Engineer: The target is a putative HxlR family transcriptional regulator.

Target sequence: MRDSAGDVFLADCPARLAIEIVTGKWAAVVLFALSRGPCRHGELVDLIGGVSRKVLTQTLRRLQGYGLVERHPPAGAPPRVEYALTELGLTLVGPIAALTDWARTHGAAVADFQEETEREETGREEAEQGEAELGGGVTRPR

Starting binder sequence: SLPGSAREVFREYVGDADESEIERIGALAKALKSGDEDEPIDGLAEIVRKYPAAIRLIFPNVMANLPSPREAFRIMREVERRAAEGQ

Predicted starting complex, target first:
């Protein structure tokens, strides 16, 4: 009937846009980089250390799908494809900066949640195997 | 009534770091993976001293390059501490 907040809000809720951005590993960095102005794909790879070209492409496609980024097809001479924030994307930079500031201030709580989740998944995997191994703790790929 | 341009938005939230400094942020964040973190931390602290708002680009870049949020928060606290000492 009424779902938990997660599925319904993620599907159709206006806040889903912000939630999607928060869960994207490179999304905030890409949005901040593009807030300087239009960039080619290679320029973004150079500006954003450590992101692969494949992952950047996936990130840009996701941001385009939410209307935050637009891709300008080649035009003029020489033709250059560029990515830019849309008007909607520009309005999101401030909220993301605030979320970034929040995360910086409350980092221990974020890390504690992630460690708890990883520990719960490890415990579930061990329980699902149903085996008591000598020494107890080492999980092997099946 | 919305912000007028990307450049105005970037200046307001990230600051006036030029393109070469932004590229340097990326390189320093990537270098944290190498295990000798002292030089990358000093470099990031230097950028924060000069452009305090750049922390908003630095933090997510460091977070994305390290294997755990706990390591990213430890690194960023040291960056901030060294930036404050250089004032």

Analyst: All structures and binding outcomes here are computed predictions, not measurements.

Engineer: The first candidate makes the binder edits F10E and I22V. F10, in helix 1, rests on target S35 and R36, and I22, in helix 2, on target R36 and L47. Stronger binder, weaker binder, or no change?

Analyst: Weaker, by prediction, so the start remains the running best. Both new residues keep those partners, and E10 adds a salt bridge to target R36. However, the binder loses contacts with target L90 and F32 and a hydrogen bond to K25. The charge pair may not repay the loss of an aromatic ring.

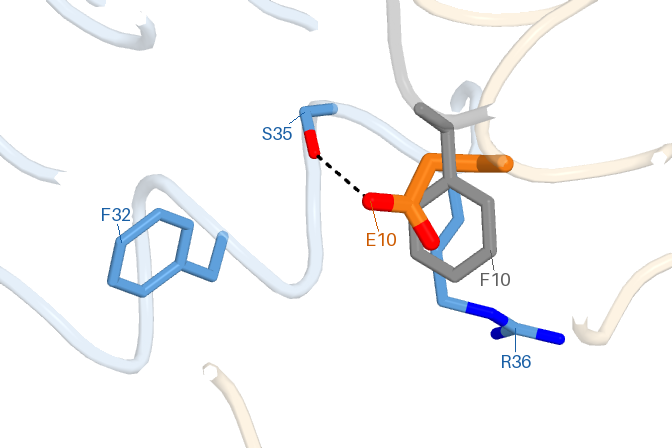
F10E beside target F32, S35 and R36, with the old side chain gray, the new one orange and target residues blue. These views use one predicted model apiece and draw its polar contacts as dashes; the description keeps to bonds found in a majority of the models.

Engineer: Now I22V comes with R56N. Binder R56, in helix 4, touches target A97 and forms a salt bridge with D101. Does the pair hurt or help binding?

Analyst: Neither, in the model, so it is not kept. N56 gives up the bridge but still meets target A97, and both it and binder L57 reach target F32. That packing may offset the loss.

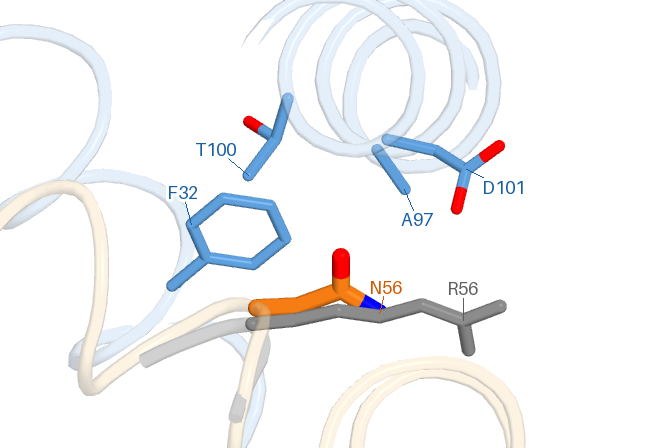
R56N with target F32, A97, T100 and D101.

Engineer: Binder N65, in helix 4, hydrogen-bonds to the backbone of target G49. Does N65H make a better binder?

Analyst: No, it is predicted to be far worse. The candidate cannot be placed reliably, so its contacts are unknown. A bulkier ring probably cannot reproduce the small amide's bond to this target loop.

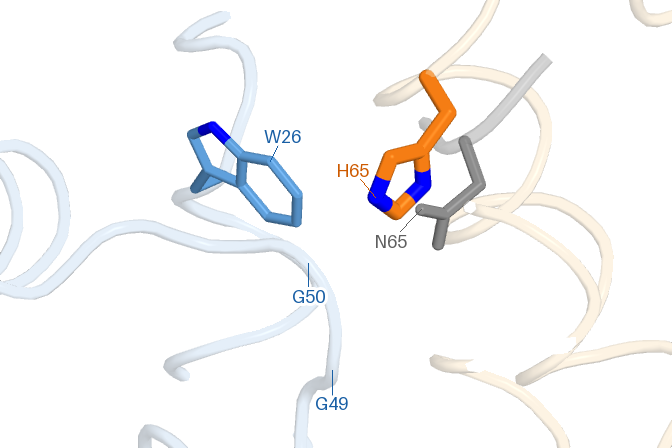
N65H near target W26, G49 and G50.

Engineer: Binder G26, in helix 2, only grazes target L47, I48 and G49. Is G26N stronger, weaker or unchanged?

Analyst: Predicted binding is much weaker, with no dependable bound arrangement. Glycine's lack of a side chain may be what lets this helix lie so close to the target.

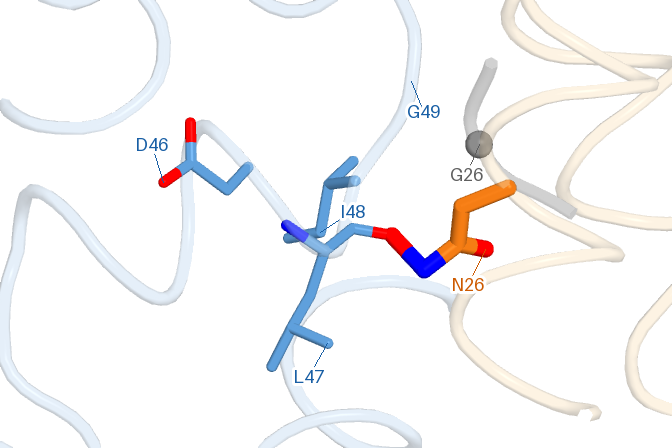
G26N alongside target D46, L47, I48 and G49.

Engineer: Next are E19P and F59Y. Binder E19, in helix 2, brushes target R36 and L47, while F59, in helix 4, lies against target T100, A103 and R104. Do they hurt or help?

Analyst: They hurt computed binding. P19 stays peripheral, Y59 retains only target R104, and contacts with target F32 and A111 go. Proline could disturb its helix, or the added hydroxyl could fit poorly; the effects are not separable.

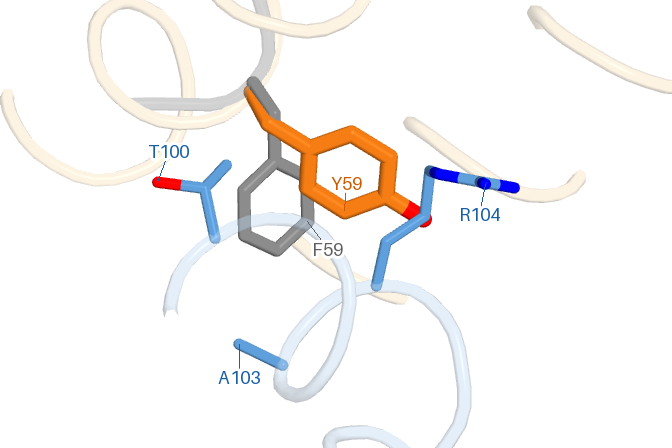
F59Y with target T100, A103 and R104.

Engineer: Do F10R and E80K improve the binder? F10 sits on target S35 and R36, and E80, in helix 5, makes a salt bridge with target R104.

Analyst: No, the prediction is far worse and gives no trustworthy placement. Each edit puts a positive charge near a target arginine, so repulsion is plausible at either site.

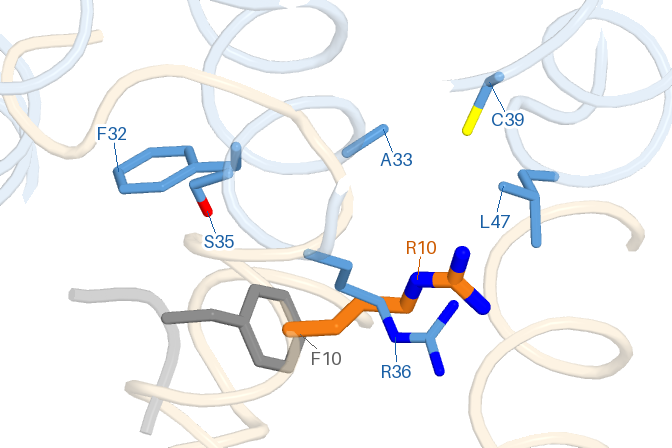
F10R, overlaid on the earlier design's pose, near target F32, S35, R36 and L47.

Engineer: Binder Y13, in helix 1, covers target V93, G94 and A97. Where does Y13F fall: stronger, weaker or no change?

Analyst: Weaker, as modelled. F13 keeps target A97 but trades V93 and G94 for F32, which binder V14 no longer touches. Only a hydroxyl is removed, so that group may help orient the ring along the target helix.

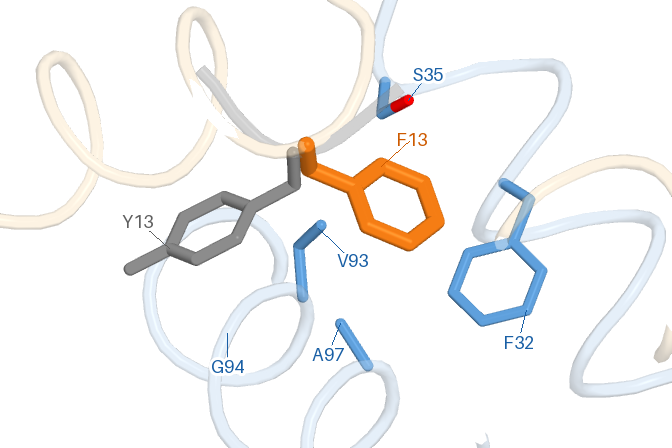
Y13F among target F32, V93, G94 and A97.

Engineer: Y13W puts a larger ring at that same tyrosine's site. Does it hurt or help?

Analyst: It is predicted to hurt. W13 holds target G94 and A97 but misses V93, and binder V14 again loses target F32. A new salt bridge from binder R77 to target D112 does not rescue it. Shape seems to matter more here than hydrophobic bulk.

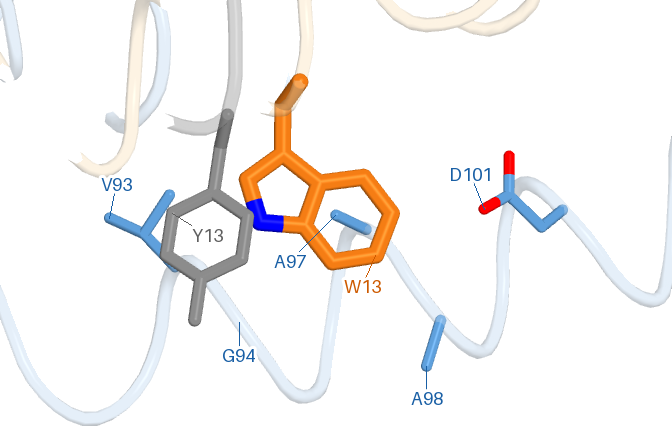
Y13W beside target V93, G94, A97 and D101.

Engineer: Take R56E with F73Y. Binder R56 contacts target A97 and D101, and F73, in helix 5, leans on target G107 and A111. A better binder?

Analyst: No, a far worse one in the prediction, with no reliable contacts to read. Asparagine is tolerated at binder position 56 alongside I22V, so losing the bridge seems an insufficient explanation. Glutamate may be repelled by target D101, though the tyrosine could also contribute.

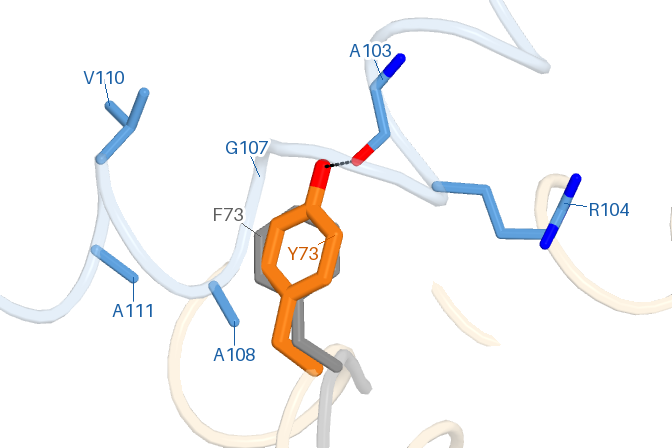
F73Y near target G107, A108 and A111.

Engineer: F59N replaces the binder ring lying on target T100, A103 and R104. Stronger, weaker or the same?

Analyst: Much weaker by computation, and how it would dock is uncertain. A short polar amide probably cannot replace the broad surface that the ring offers this target helix.

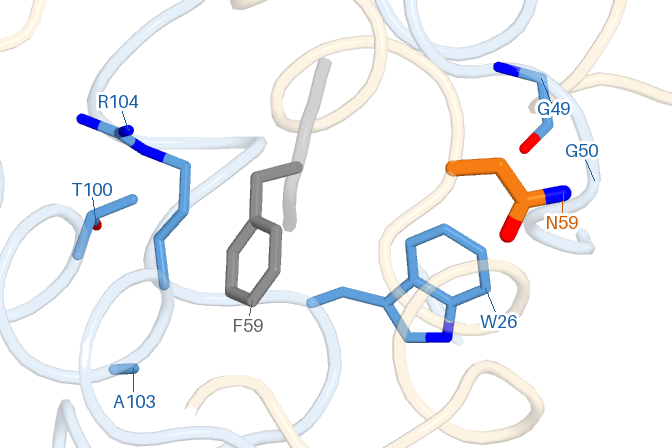
F59N, superimposed on the earlier design's pose, with target T100, A103 and R104.

Engineer: Binder E19 only skims target R36 and L47. Say whether E19W hurts or helps.

Analyst: It hurts modelled binding. W19 settles against target R36, C39 and L47, and binder N61 gains a hydrogen bond to the target L47 backbone. Yet contacts with target F32 and G50 disappear, so accommodating the large ring may cost fit elsewhere.

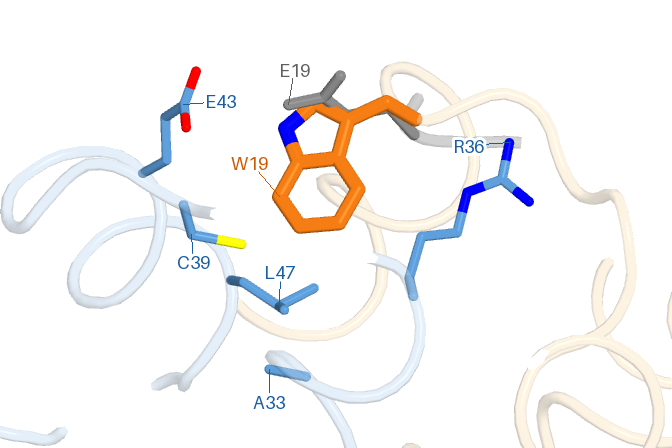
E19W beside target R36, C39, E43 and L47.

Engineer: Do I22V and F59H make a better binder? I22 touches target R36 and L47, and F59 spans target T100, A103 and R104.

Analyst: No, it is predicted to be about the same, and the start is still the running best. V22 keeps its partners, while H59 meets only target R104. Tyrosine shows the same reduced contact, so losing target T100 and A103 does not itself explain that candidate's decline. A flat ring against target R104 may be enough.

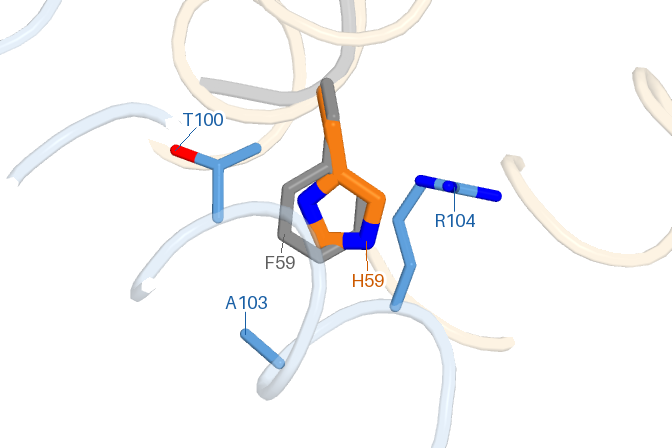
F59H with target T100, A103 and R104.

Engineer: Binder A6, in helix 1, scarcely reaches target L34, S35, G37 and L90. Sort A6H: stronger, weaker or no change.

Analyst: Stronger, by prediction, and it becomes the running best. H6 nestles against target S35, R36, G37, L85 and L90 and hydrogen-bonds to the L85 backbone. Histidine appears to fill space that alanine leaves empty while supplying a polar partner for the backbone.

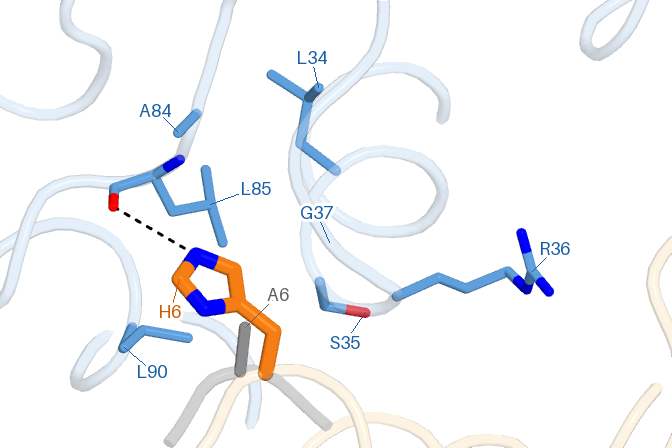
A6H among target S35, R36, G37, L85 and L90.

Engineer: With H6 carried forward, consider Y13M and F73M. The original binder rings lie on target V93, G94 and A97, and on G107 and A111, respectively. Hurt or help?

Analyst: They hurt in the model and are dropped. M13 leaves its patch for target F32, and M73 touches target G107 and A108. Every replacement of binder Y13 loses target V93, which suggests a shared cause, although F73M may also play a part.

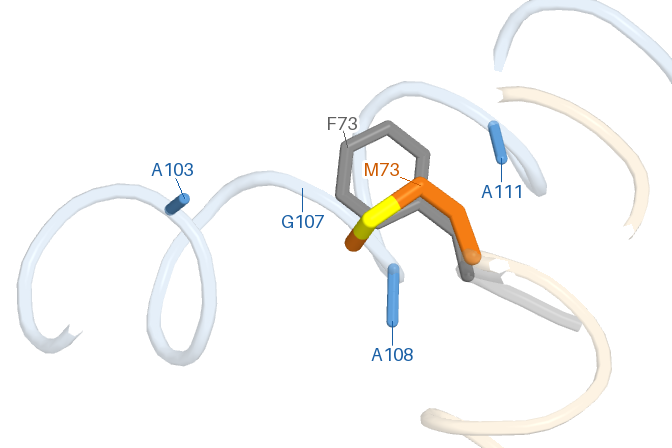
F73M beside target A103, G107, A108 and A111.

Engineer: In the running best, binder E19 touches target R36, while N61, in helix 4, meets target V29 and hydrogen-bonds to the I48 backbone. Do E19Y and N61Q make a better binder?

Analyst: Yes, the prediction improves, and both join the running best. Y19 lies on target R36 and L47. Q61 keeps target V29 and moves its hydrogen bond to the G49 backbone. Tyrosine may fit where tryptophan is too large, or the longer amide may suit the loop, but neither edit is isolated.

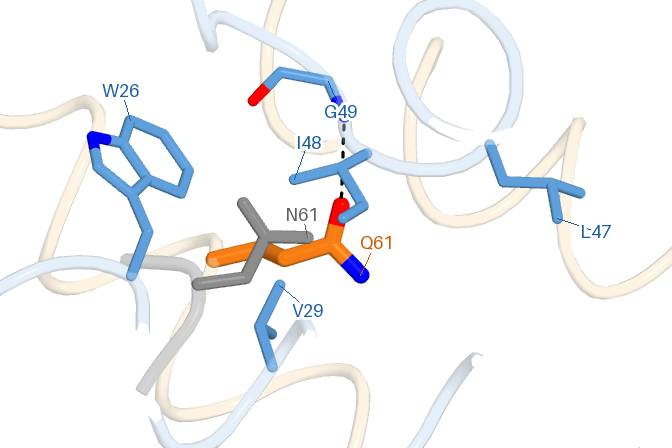
N61Q near target V29, L47, I48 and G49.

Engineer: Now A17L and P60A. Binder A17, in a loop, has no consistent partner, and P60, in helix 4, touches target V29 and T100. Stronger, weaker or unchanged?

Analyst: Stronger, as computed, making this the running best. The L17 backbone hydrogen-bonds to target R36, and A60 rests on target F32. Leucine may shift the loop, and removing proline may relax the helix. The credit belongs to the pair.

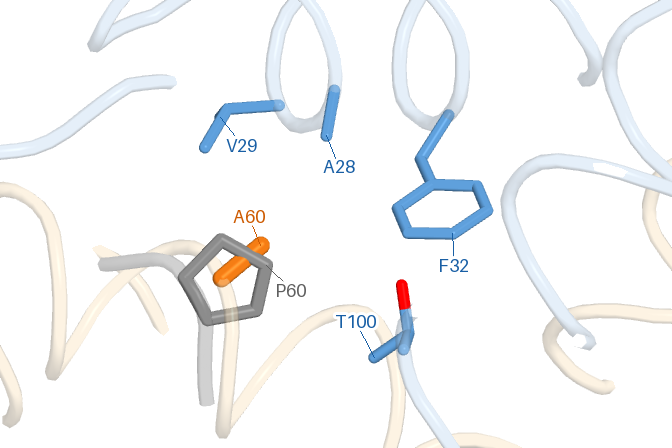
P60A with target A28, V29, F32 and T100.

Engineer: This candidate combines G26N and A64T. Binder G26 lightly contacts target L47 and G49. A64, in helix 4, sits against target K25 and W26, its backbone hydrogen-bonded to K25. Do they hurt or help?

Analyst: They hurt predicted binding greatly. N26 bonds to the target D46 backbone, but T64 keeps only target W26, and contacts with target G50 and V29 vanish. Crowding is a likely cause. Since G26N alone is very damaging in the starting design, threonine's share is unclear.

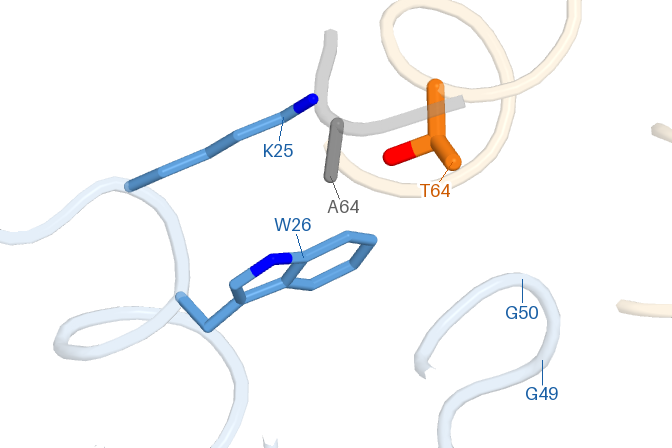
A64T beside target K25, W26, G49 and G50.

Engineer: Binder E23, in helix 2, rests against target L47. Does E23A make a better binder?

Analyst: No, the prediction is essentially no different, so E23 stays. A23 still touches target L47, suggesting that this contact needs no long, charged side chain. Binder Y19 shifts from target R36 to E43 and D46 without evident benefit.

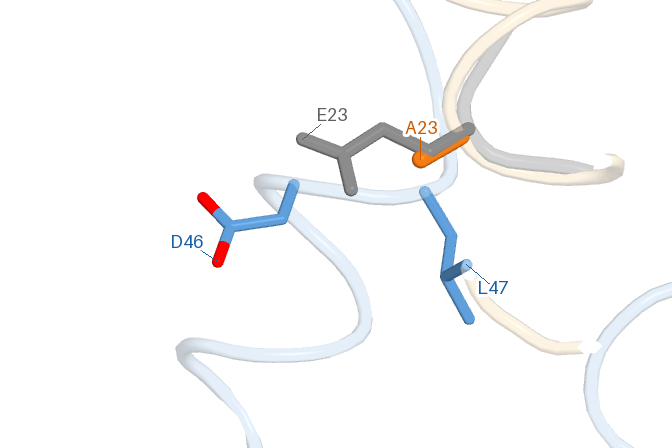
E23A with target D46 and L47.

Engineer: Binder V14, in helix 1, touches target F32. R70, in helix 5, lies against target E115 and forms salt bridges with it and D112. Is V14I with R70K stronger, weaker or unchanged?

Analyst: About unchanged in the model, so neither is adopted. I14 keeps target F32, and K70 keeps the bridges, though not the packing on target E115. These conservative edits seem to preserve the chemistry that matters.

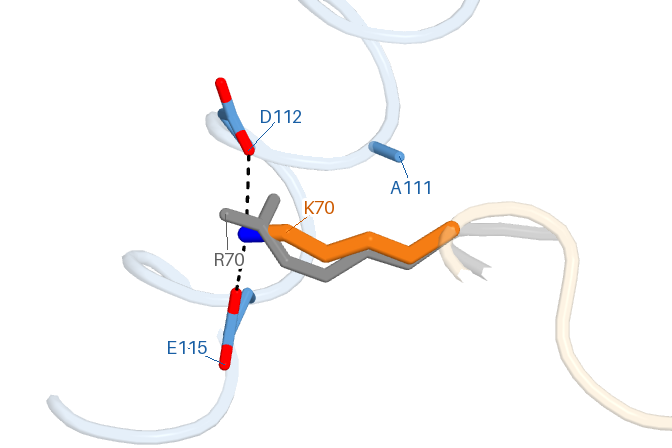
R70K near target A111, D112 and E115.

Engineer: Which design is best overall?

Analyst: The one carrying A6H, A17L, E19Y, P60A and N61Q. Its predicted binding is far better than the start's, and its interface is modelled with confidence.

Final sequence: SLPGSHREVFREYVGDLDYSEIERIGALAKALKSGDEDEPIDGLAEIVRKYPAAIRLIFAQVMANLPSPREAFRIMREVERRAAEGQ

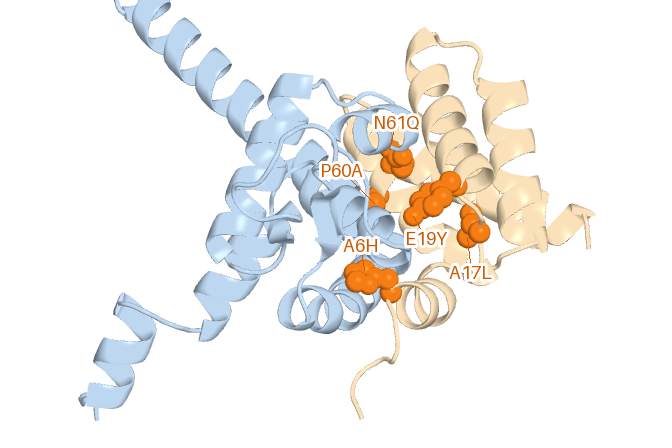
The whole final complex, with the target pale blue, the binder pale orange and side chains that differ from the start as orange spheres.

Engineer: What does this target want from a binder?

Analyst: The predictions favor histidine at binder position 6, reaching the target L85 backbone, and tyrosine at 13, along target V93, G94 and A97. They favor keeping binder F10 against target R36, an aliphatic residue at 14 on target F32, and a compact ring, phenylalanine or perhaps histidine, at 59 against target R104. Near the target's G49 loop, they favor binder G26 and N65. Binder Y19 with Q61, and L17 with A60, are supported only as pairs.

The favored designs also match charges, with binder R56 facing target D101, a positive residue at 70 facing target D112 and E115, and E80 facing target R104, although the bridge from 56 appears replaceable. The predictions argue against crowding the G49 loop, placing like charges opposite each other, and adding bulk that gains local contact at the expense of fit elsewhere.